The target is a CBS domain-containing protein from Paenibacillus.

Target sequence: MTTTAISTDLKLADLMRPAPIVYDHHTCRQALRLMFEHPESKCLVLCNPVDEPVGLLMSEMFFLKVSGRFGMDTFYKEPAMKLAHKAPLTVDITTAPHTVLAMAMDRHPMQQNDCIIVTDGGKLAGAVYVADLLALQ

Starting minibinder sequence: DPERRRRQLAQLNRVFRALRRIYIRERAEIRATAPPSEFDRLDDRLILRLVRIFQRIRRRILA

Computed backbone of the complex, before any changes:
């Protein structure tokens, strides 16, 4: 029998993906433009001026809110921070992937598929997708 | 019905991804053909047009 082994030596640096950055003064108009520019990304990360993450925008949910019946009138000129999740799961780059998956699955059901922000020295390093963590099992 | 909602969201997400691919193509055309002073205006109009298309499709999917 041939067994496909998943390496237990994988690190977050091997799994994480680049995430586009929105700074805290940017509007929903600017976040929407950035989101359209990056069709490969599931999220945008809000950062302060020293690149520390302060929020998360999941691209699909953000777009549904801004594109809703009154969303353009309500949000287009407002800060993107207004729509951001301000306490996203954030982990240091040295955290073991299985630990990150356990933390991710312990979140509220509506947030369990949200991207996980990865930091290095407190600064944004990337984002990890829950599906990529699940694939390691 | 949770299953129907999951299918509707998946359809909407596929539409959103398609619109972003269209945006990349159309934005490149704007950059190649328009004066630089017009780029912000034409880019905004493009995004607003794509949002309106999404809203029409969303309405049909969620009906």
């Amino acid at each position: 029998m041939t067994t496909t082994a998943i390496s237990t030596d994988l690190k977050l640096a091997d799994l994480m993906r680049p995430a586009p950055i929105v700074y805290d003064h940017h509007t929903c108009r600017q976040a929407l433009r950035l989101m359209f520019e990056h069709p490969e990304s599931k999220c945008l990360v809000l950062c302060n001026p020293v690149d520390e993450p302060v929020g998360l925008l999941m691209s699909e949910m953000f777009f549904l809110k801004v594109s809703g019946r009154f969303g353009m009138d309500t949000f287009y000129k407002e800060p993107a921070m207004k729509l951001a999740h301000k306490a996203p799961l954030t982990v240091d780059i040295t955290t073991a992937p299985h630990t990150v998956l356990a933390m991710a699955m312990d979140r509220h059901p509506m947030q369990q598929n949200d991207c996980i922000i990865v930091t290095d020295g407190g600064k944004l390093a990337g984002a990890v997708y829950v599906a990529d963590l699940l694939a390691l099992q | 019905d949770p299953e129907r909602r999951r299918r509707q969201l998946a359809q909407l997400n596929r539409v959103f991804r398609a619109l972003r691919r269209i945006y990349i193509r159309e934005r490149a055309e704007i950059r190649a053909t328009a004066p630089p002073s017009e780029f912000d205006r034409l880019d905004d109009r493009l995004i607003l047009r794509l949002v309106r298309i999404f809203q029409r499709i969303r309405r049909r999917i969620l009906a």

All structures here are computed, and every verdict on binding is a prediction from a modeled interface score, not a measurement.

The first variant makes the edits L19Y and L48R. In the starting binder, L19 on helix 1 only grazes target F36, and L48 on helix 2 lightly brushes target M72 and Y76. The variant is far inferior by the score, so the starting design remains the incumbent. Y19 finds no steady partner, while R48 rests against target Y76 but lies near the positive charge of target K77. Repulsion may contribute, as may the loss of binder R20's hydrogen bonds to the target backbone at H38 and S41.

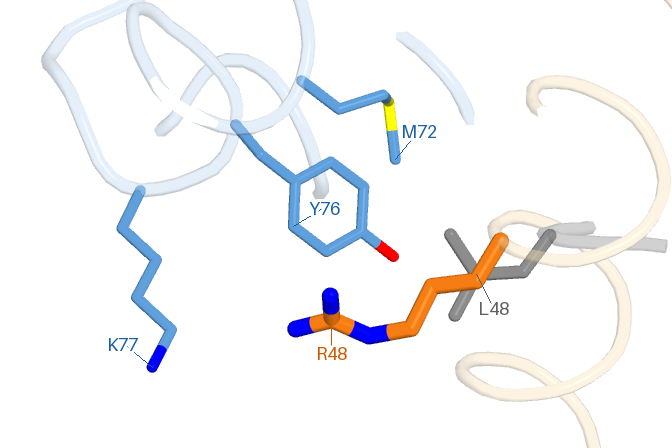
L48R near target M72, Y76 and K77, with the old side chain gray, the new one orange and target residues blue. Only one of the repeated predictions is pictured each time, with dashes for its possible hydrogen bonds; some don't hold up in repeat predictions, and the text doesn't count them.

The next variant combines N13R and D44W. Binder N13, on helix 1, hydrogen-bonds to target E60, and D44, on helix 2, forms salt bridges with target R29 and R33. In silico, the pair underperforms by a wide margin. R13 gains a salt bridge to E60, but W44 merely lies against R29, and binder R20 again loses backbone bonds. Removing an acid from beside the target's arginines plausibly costs more than the new ion pair returns.

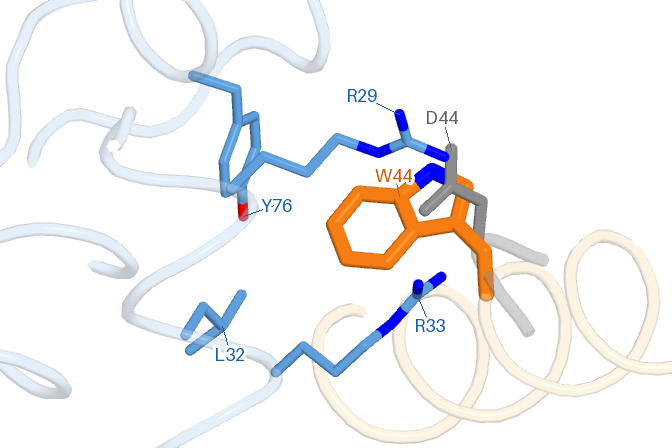
D44W with target R29, L32, R33 and Y76.

I47Y and R58D both alter helix 2, where I47 nestles against target L32, R33 and F36, and R58 hydrogen-bonds to the backbone of target L64. This variant is much inferior to the incumbent by the score. Y47 keeps the old partners, reaches target M72 and Y76, and hydrogen-bonds to target S67, whereas D58 only skims target G68 and R69. Aspartate cannot donate a hydrogen bond as arginine does, and the larger ring may shift the binder, since its R20 also loses backbone bonds.

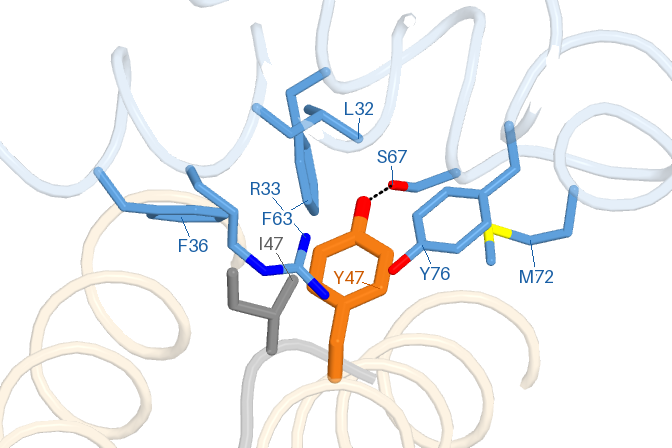
I47Y among target L32, R33, F36, S67, M72 and Y76.

R20L and R58L replace an arginine on each helix. Binder R20 hydrogen-bonds to the target backbone at M35, H38, P39 and S41 and leans on F36 and P39, while R58 bonds to the backbone of target L64. The result underperforms heavily in silico. L20 retains the nonpolar contacts with F36 and P39, L58 hardly reaches L64, and the hydrogen bonds vanish. The likely reason is that exposed backbone carbonyls need donors, which a leucine side chain lacks.

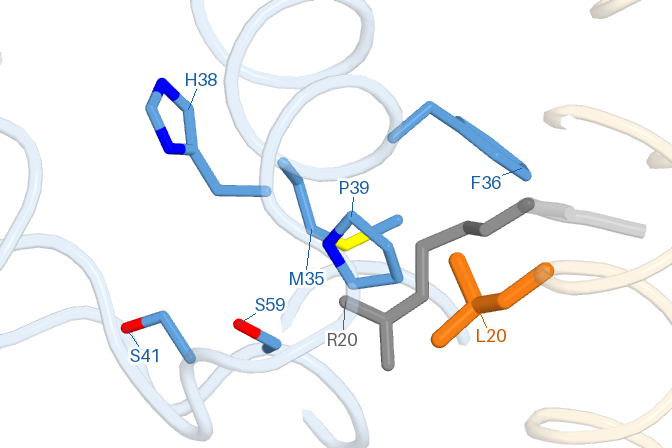
R20L beside target M35, F36, H38, P39 and S41.

N13F and F16L lie a turn apart on helix 1. N13 hydrogen-bonds to target E60, and F16 sits against target M35, S59, E60 and F63. The variant outperforms the starting design in silico and becomes the incumbent, carrying both edits forward. F13 now covers target E60 and L64, the smaller L16 keeps E60 and F63, and binder R20 settles against target M35 while giving up its bond to P39. Moving the aromatic bulk may suit this largely nonpolar target helix, though neither edit can be credited alone.

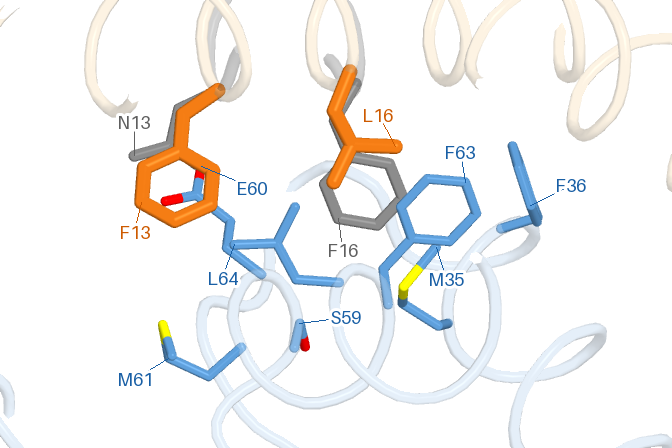
F16L and N13F facing target M35, S59, E60, F63 and L64.

F13N restores the original asparagine, here together with R27S. In the incumbent, F13 contacts target E60 and L64, and R27 on helix 1 forms a salt bridge with target E37. By the score the two designs are about level, and the incumbent stays. N13 recovers its hydrogen bond to E60, while S27 has no lasting contact. Neither the ring nor that salt bridge appears essential in this background, unless the edits offset each other.

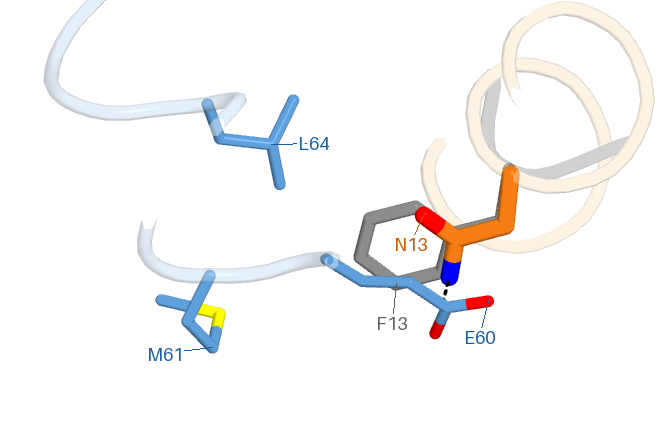
F13N next to target E60, M61 and L64.

F54V and R58S shorten side chains late in helix 2, where F54 lies against target F63 and L64 and R58 bonds to the L64 backbone. The variant proves far inferior by the score. V54 reaches only F63, S58 makes no stable contact, and binder V51 loses its hold on F63. The shorter residues probably leave this end of the helix poorly seated.

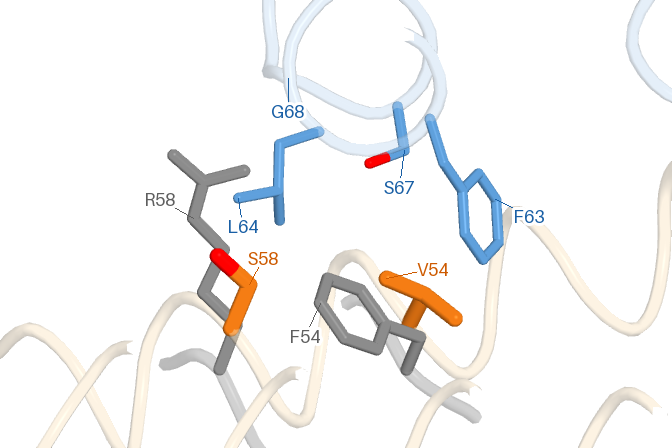
F54V and R58S opposite target F63, L64, S67 and G68.

I24W and I47W put a tryptophan on each helix. Binder I24 touches target E37 and P39, and I47 touches target L32, R33 and F36. Together the edits underperform severely in silico. W24 contacts F36 and E37 and hydrogen-bonds to the F36 backbone, and W47 adds target F63 to the old partners. Binder R20, however, loses its backbone bonds to target M35 and H38, which suggests that the large rings gain their contacts by displacing more useful ones.

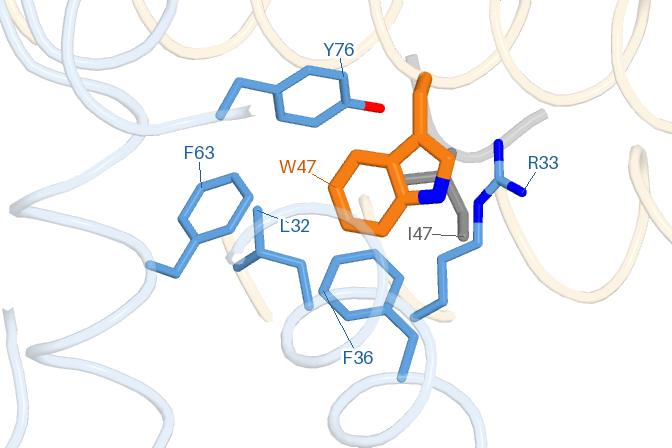
I47W among target L32, R33, F36, F63 and Y76.

F54I and R58T return to the binder ring that meets target F63 and L64 and the arginine that bonds to the L64 backbone. By the score, this variant is greatly inferior. I54 touches F63 alone, T58 has no steady partner, and binder V51 parts from F63. The pattern repeats that of valine and serine, so a branched aliphatic residue may be unable to span the patch as phenylalanine does, although the loss of R58 confounds both comparisons.

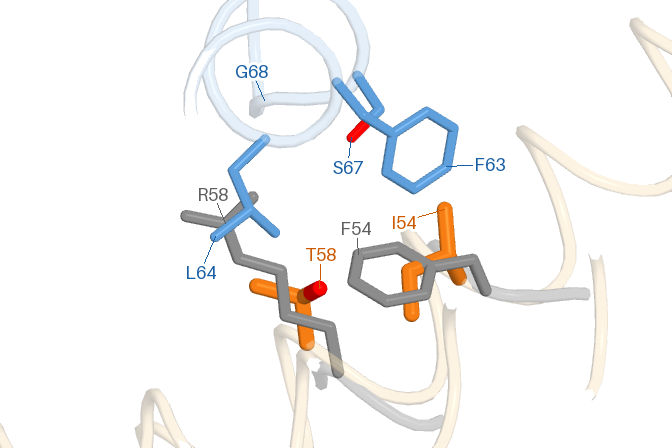
F54I and R58T opposite target F63, L64, S67 and G68.

D43N and D44E change neighboring acids on helix 2. D43 forms a salt bridge with target R33 but also sits near the like charge of target E37, and D44 pairs with target R29 and R33. The variant is superior by the score, and both edits join N13F and F16L in the incumbent. N43 only brushes R33 and E37. E44 gives up R33, lies along R29 with that salt bridge intact, and hydrogen-bonds to target Y76. Relief of repulsion, the longer reach of glutamate, or both could explain the gain.

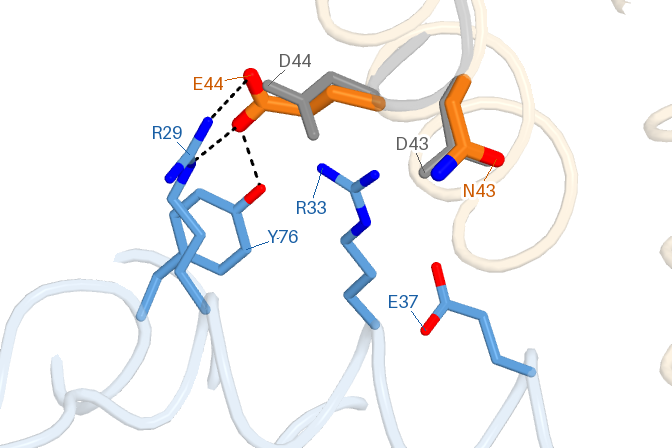
D44E and D43N with target R29, R33, E37 and Y76.

E38D and I47V each trim a carbon from helix 2. Binder E38 has no regular contact with the target, whereas I47 meets target L32, R33 and F36. In silico the variant roughly ties the incumbent, which is retained. D38 remains unengaged, and V47 keeps L32 and F36 but lets go of R33, which binder N43 now touches. The hydrophobic contacts seem to be the ones that matter at position 47.

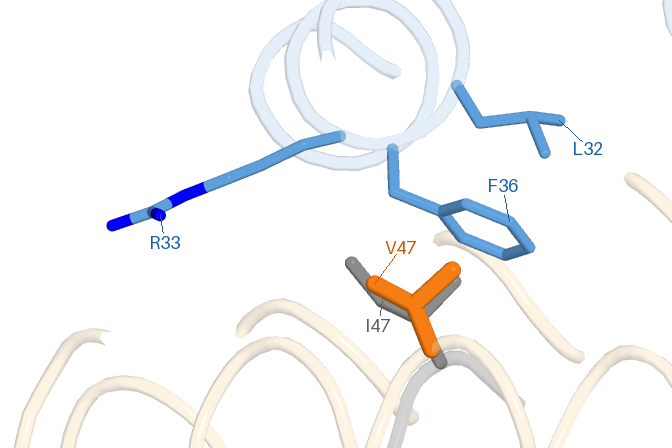
I47V against target L32, R33 and F36.

F13N is now paired with R21Q on helix 1. F13 rests on target E60 and L64, and R21 has no consistent target partner. The variant underperforms sharply in silico. It cannot be placed on the target with confidence, so no new contacts are available to explain the result. Losing the ring is a candidate cause, but the same edit was tolerated alongside R27S in the earlier incumbent, so any such effect must depend on context.

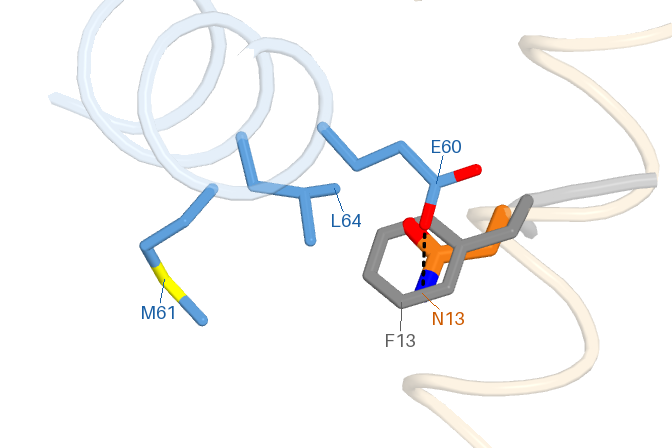
F13N with target E60, M61 and L64.

Another variant joins R21Q to I47V, changing the unengaged binder R21 and the isoleucine that contacts target L32, R33 and F36. The score is essentially unchanged, and neither edit is kept. Q21 just grazes target P39, V47 holds L32 and F36, and binder N43 again meets R33. Tolerance of R21Q here suggests that the preceding loss arose from F13N in this incumbent, or from the two edits in combination.

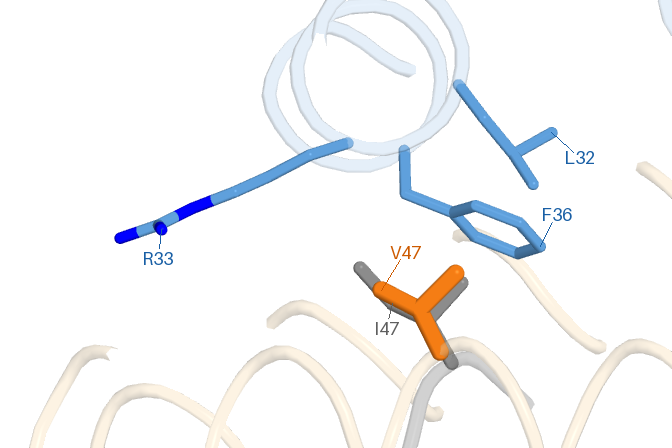
I47V beside target L32, R33 and F36.

I22T accompanies I47V in the next variant. I22, on helix 1, makes no steady target contact, while I47 sits on target L32, R33 and F36. This design performs on a par with the incumbent in silico and does not replace it. T22 likewise has no target partner, and V47 behaves as before. The repeated ties suggest that valine is an adequate substitute at position 47 without offering an advantage.

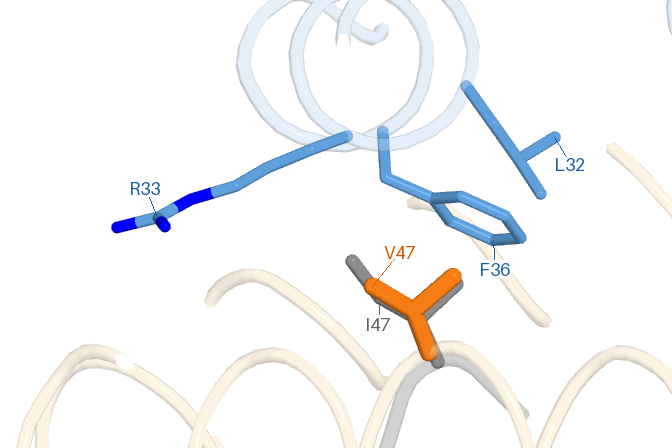
I47V and the neighboring target residues L32, R33 and F36.

L16K and R58D place a new charge on each helix. L16 lies against target E60 and F63, and in this incumbent R58 only skims target S67, G68 and R69. The variant is far inferior by the score and yields no reliable bound arrangement. Although lysine could in principle pair with E60, burying its charge beside F63 is probably costly. R58D, also present in an earlier large loss, may share the blame.

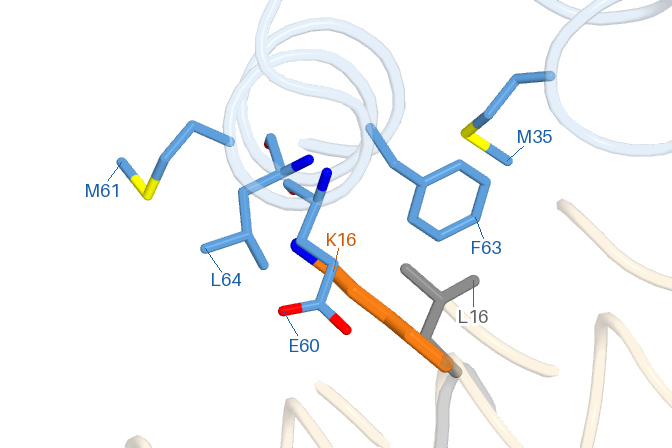
L16K, laid onto the earlier design's pose, with target M35, E60, M61, F63 and L64.

E44R and V51A both fall on helix 2. E44 pairs with target R29 and hydrogen-bonds to target Y76, and V51 contacts target F63 and M72. In silico the variant underperforms markedly, and its position on the target is too uncertain to read contacts from. Arginine would be expected to repel R29, and alanine to leave a hydrophobic gap; either could account for so large a drop.

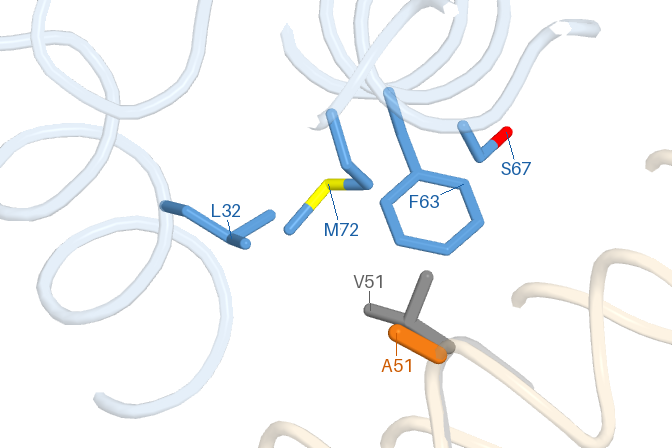
V51A, laid onto the earlier design's pose, with target L32, F63, S67 and M72.

The best design overall carries N13F, F16L, D43N and D44E. It is far superior to the starting design by the score, and its interface is predicted with confidence.

Final sequence: DPERRRRQLAQLFRVLRALRRIYIRERAEIRATAPPSEFDRLNERLILRLVRIFQRIRRRILA

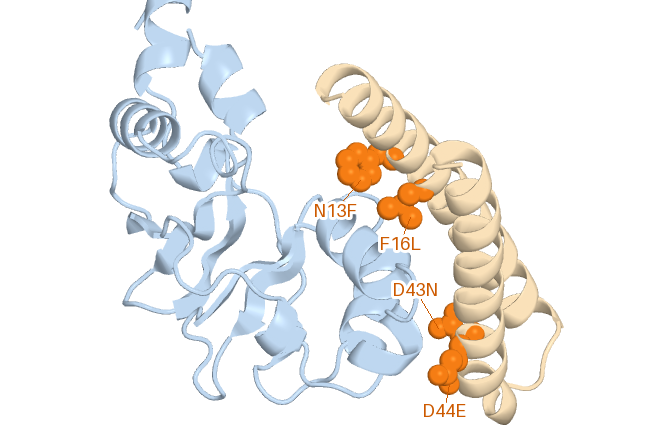
The whole final complex, with the target pale blue, the binder pale orange and side chains that differ from the start as orange spheres.

The predictions favor a binder that covers the target's nonpolar L32, F36, F63, L64 and M72 with hydrophobic side chains of matched size. On helix 1 these are F13, L16 and Y23, and on helix 2 they are isoleucine or valine at 47, then L50, V51 and F54. Around them, the favored polar residues are R20, donating hydrogen bonds to the target backbone at M35 and H38, and the acids D40 and E44, facing target R33 and R29 respectively, with a neutral residue at 43. Binder R17 pairs with target E60 and Q55 bonds to the backbone of target S67, though neither was varied.

The predictions disfavor large aromatics at binder positions 24 and 47, smaller residues at 51 and 54, positive charge at 16, 44 or 48, and removal of R20 or the acid at 44. They also favor keeping R58, since every variant that replaces it fares far worse, although its final contacts are slight. Because all edits came in pairs, each of these single-position preferences remains an inference.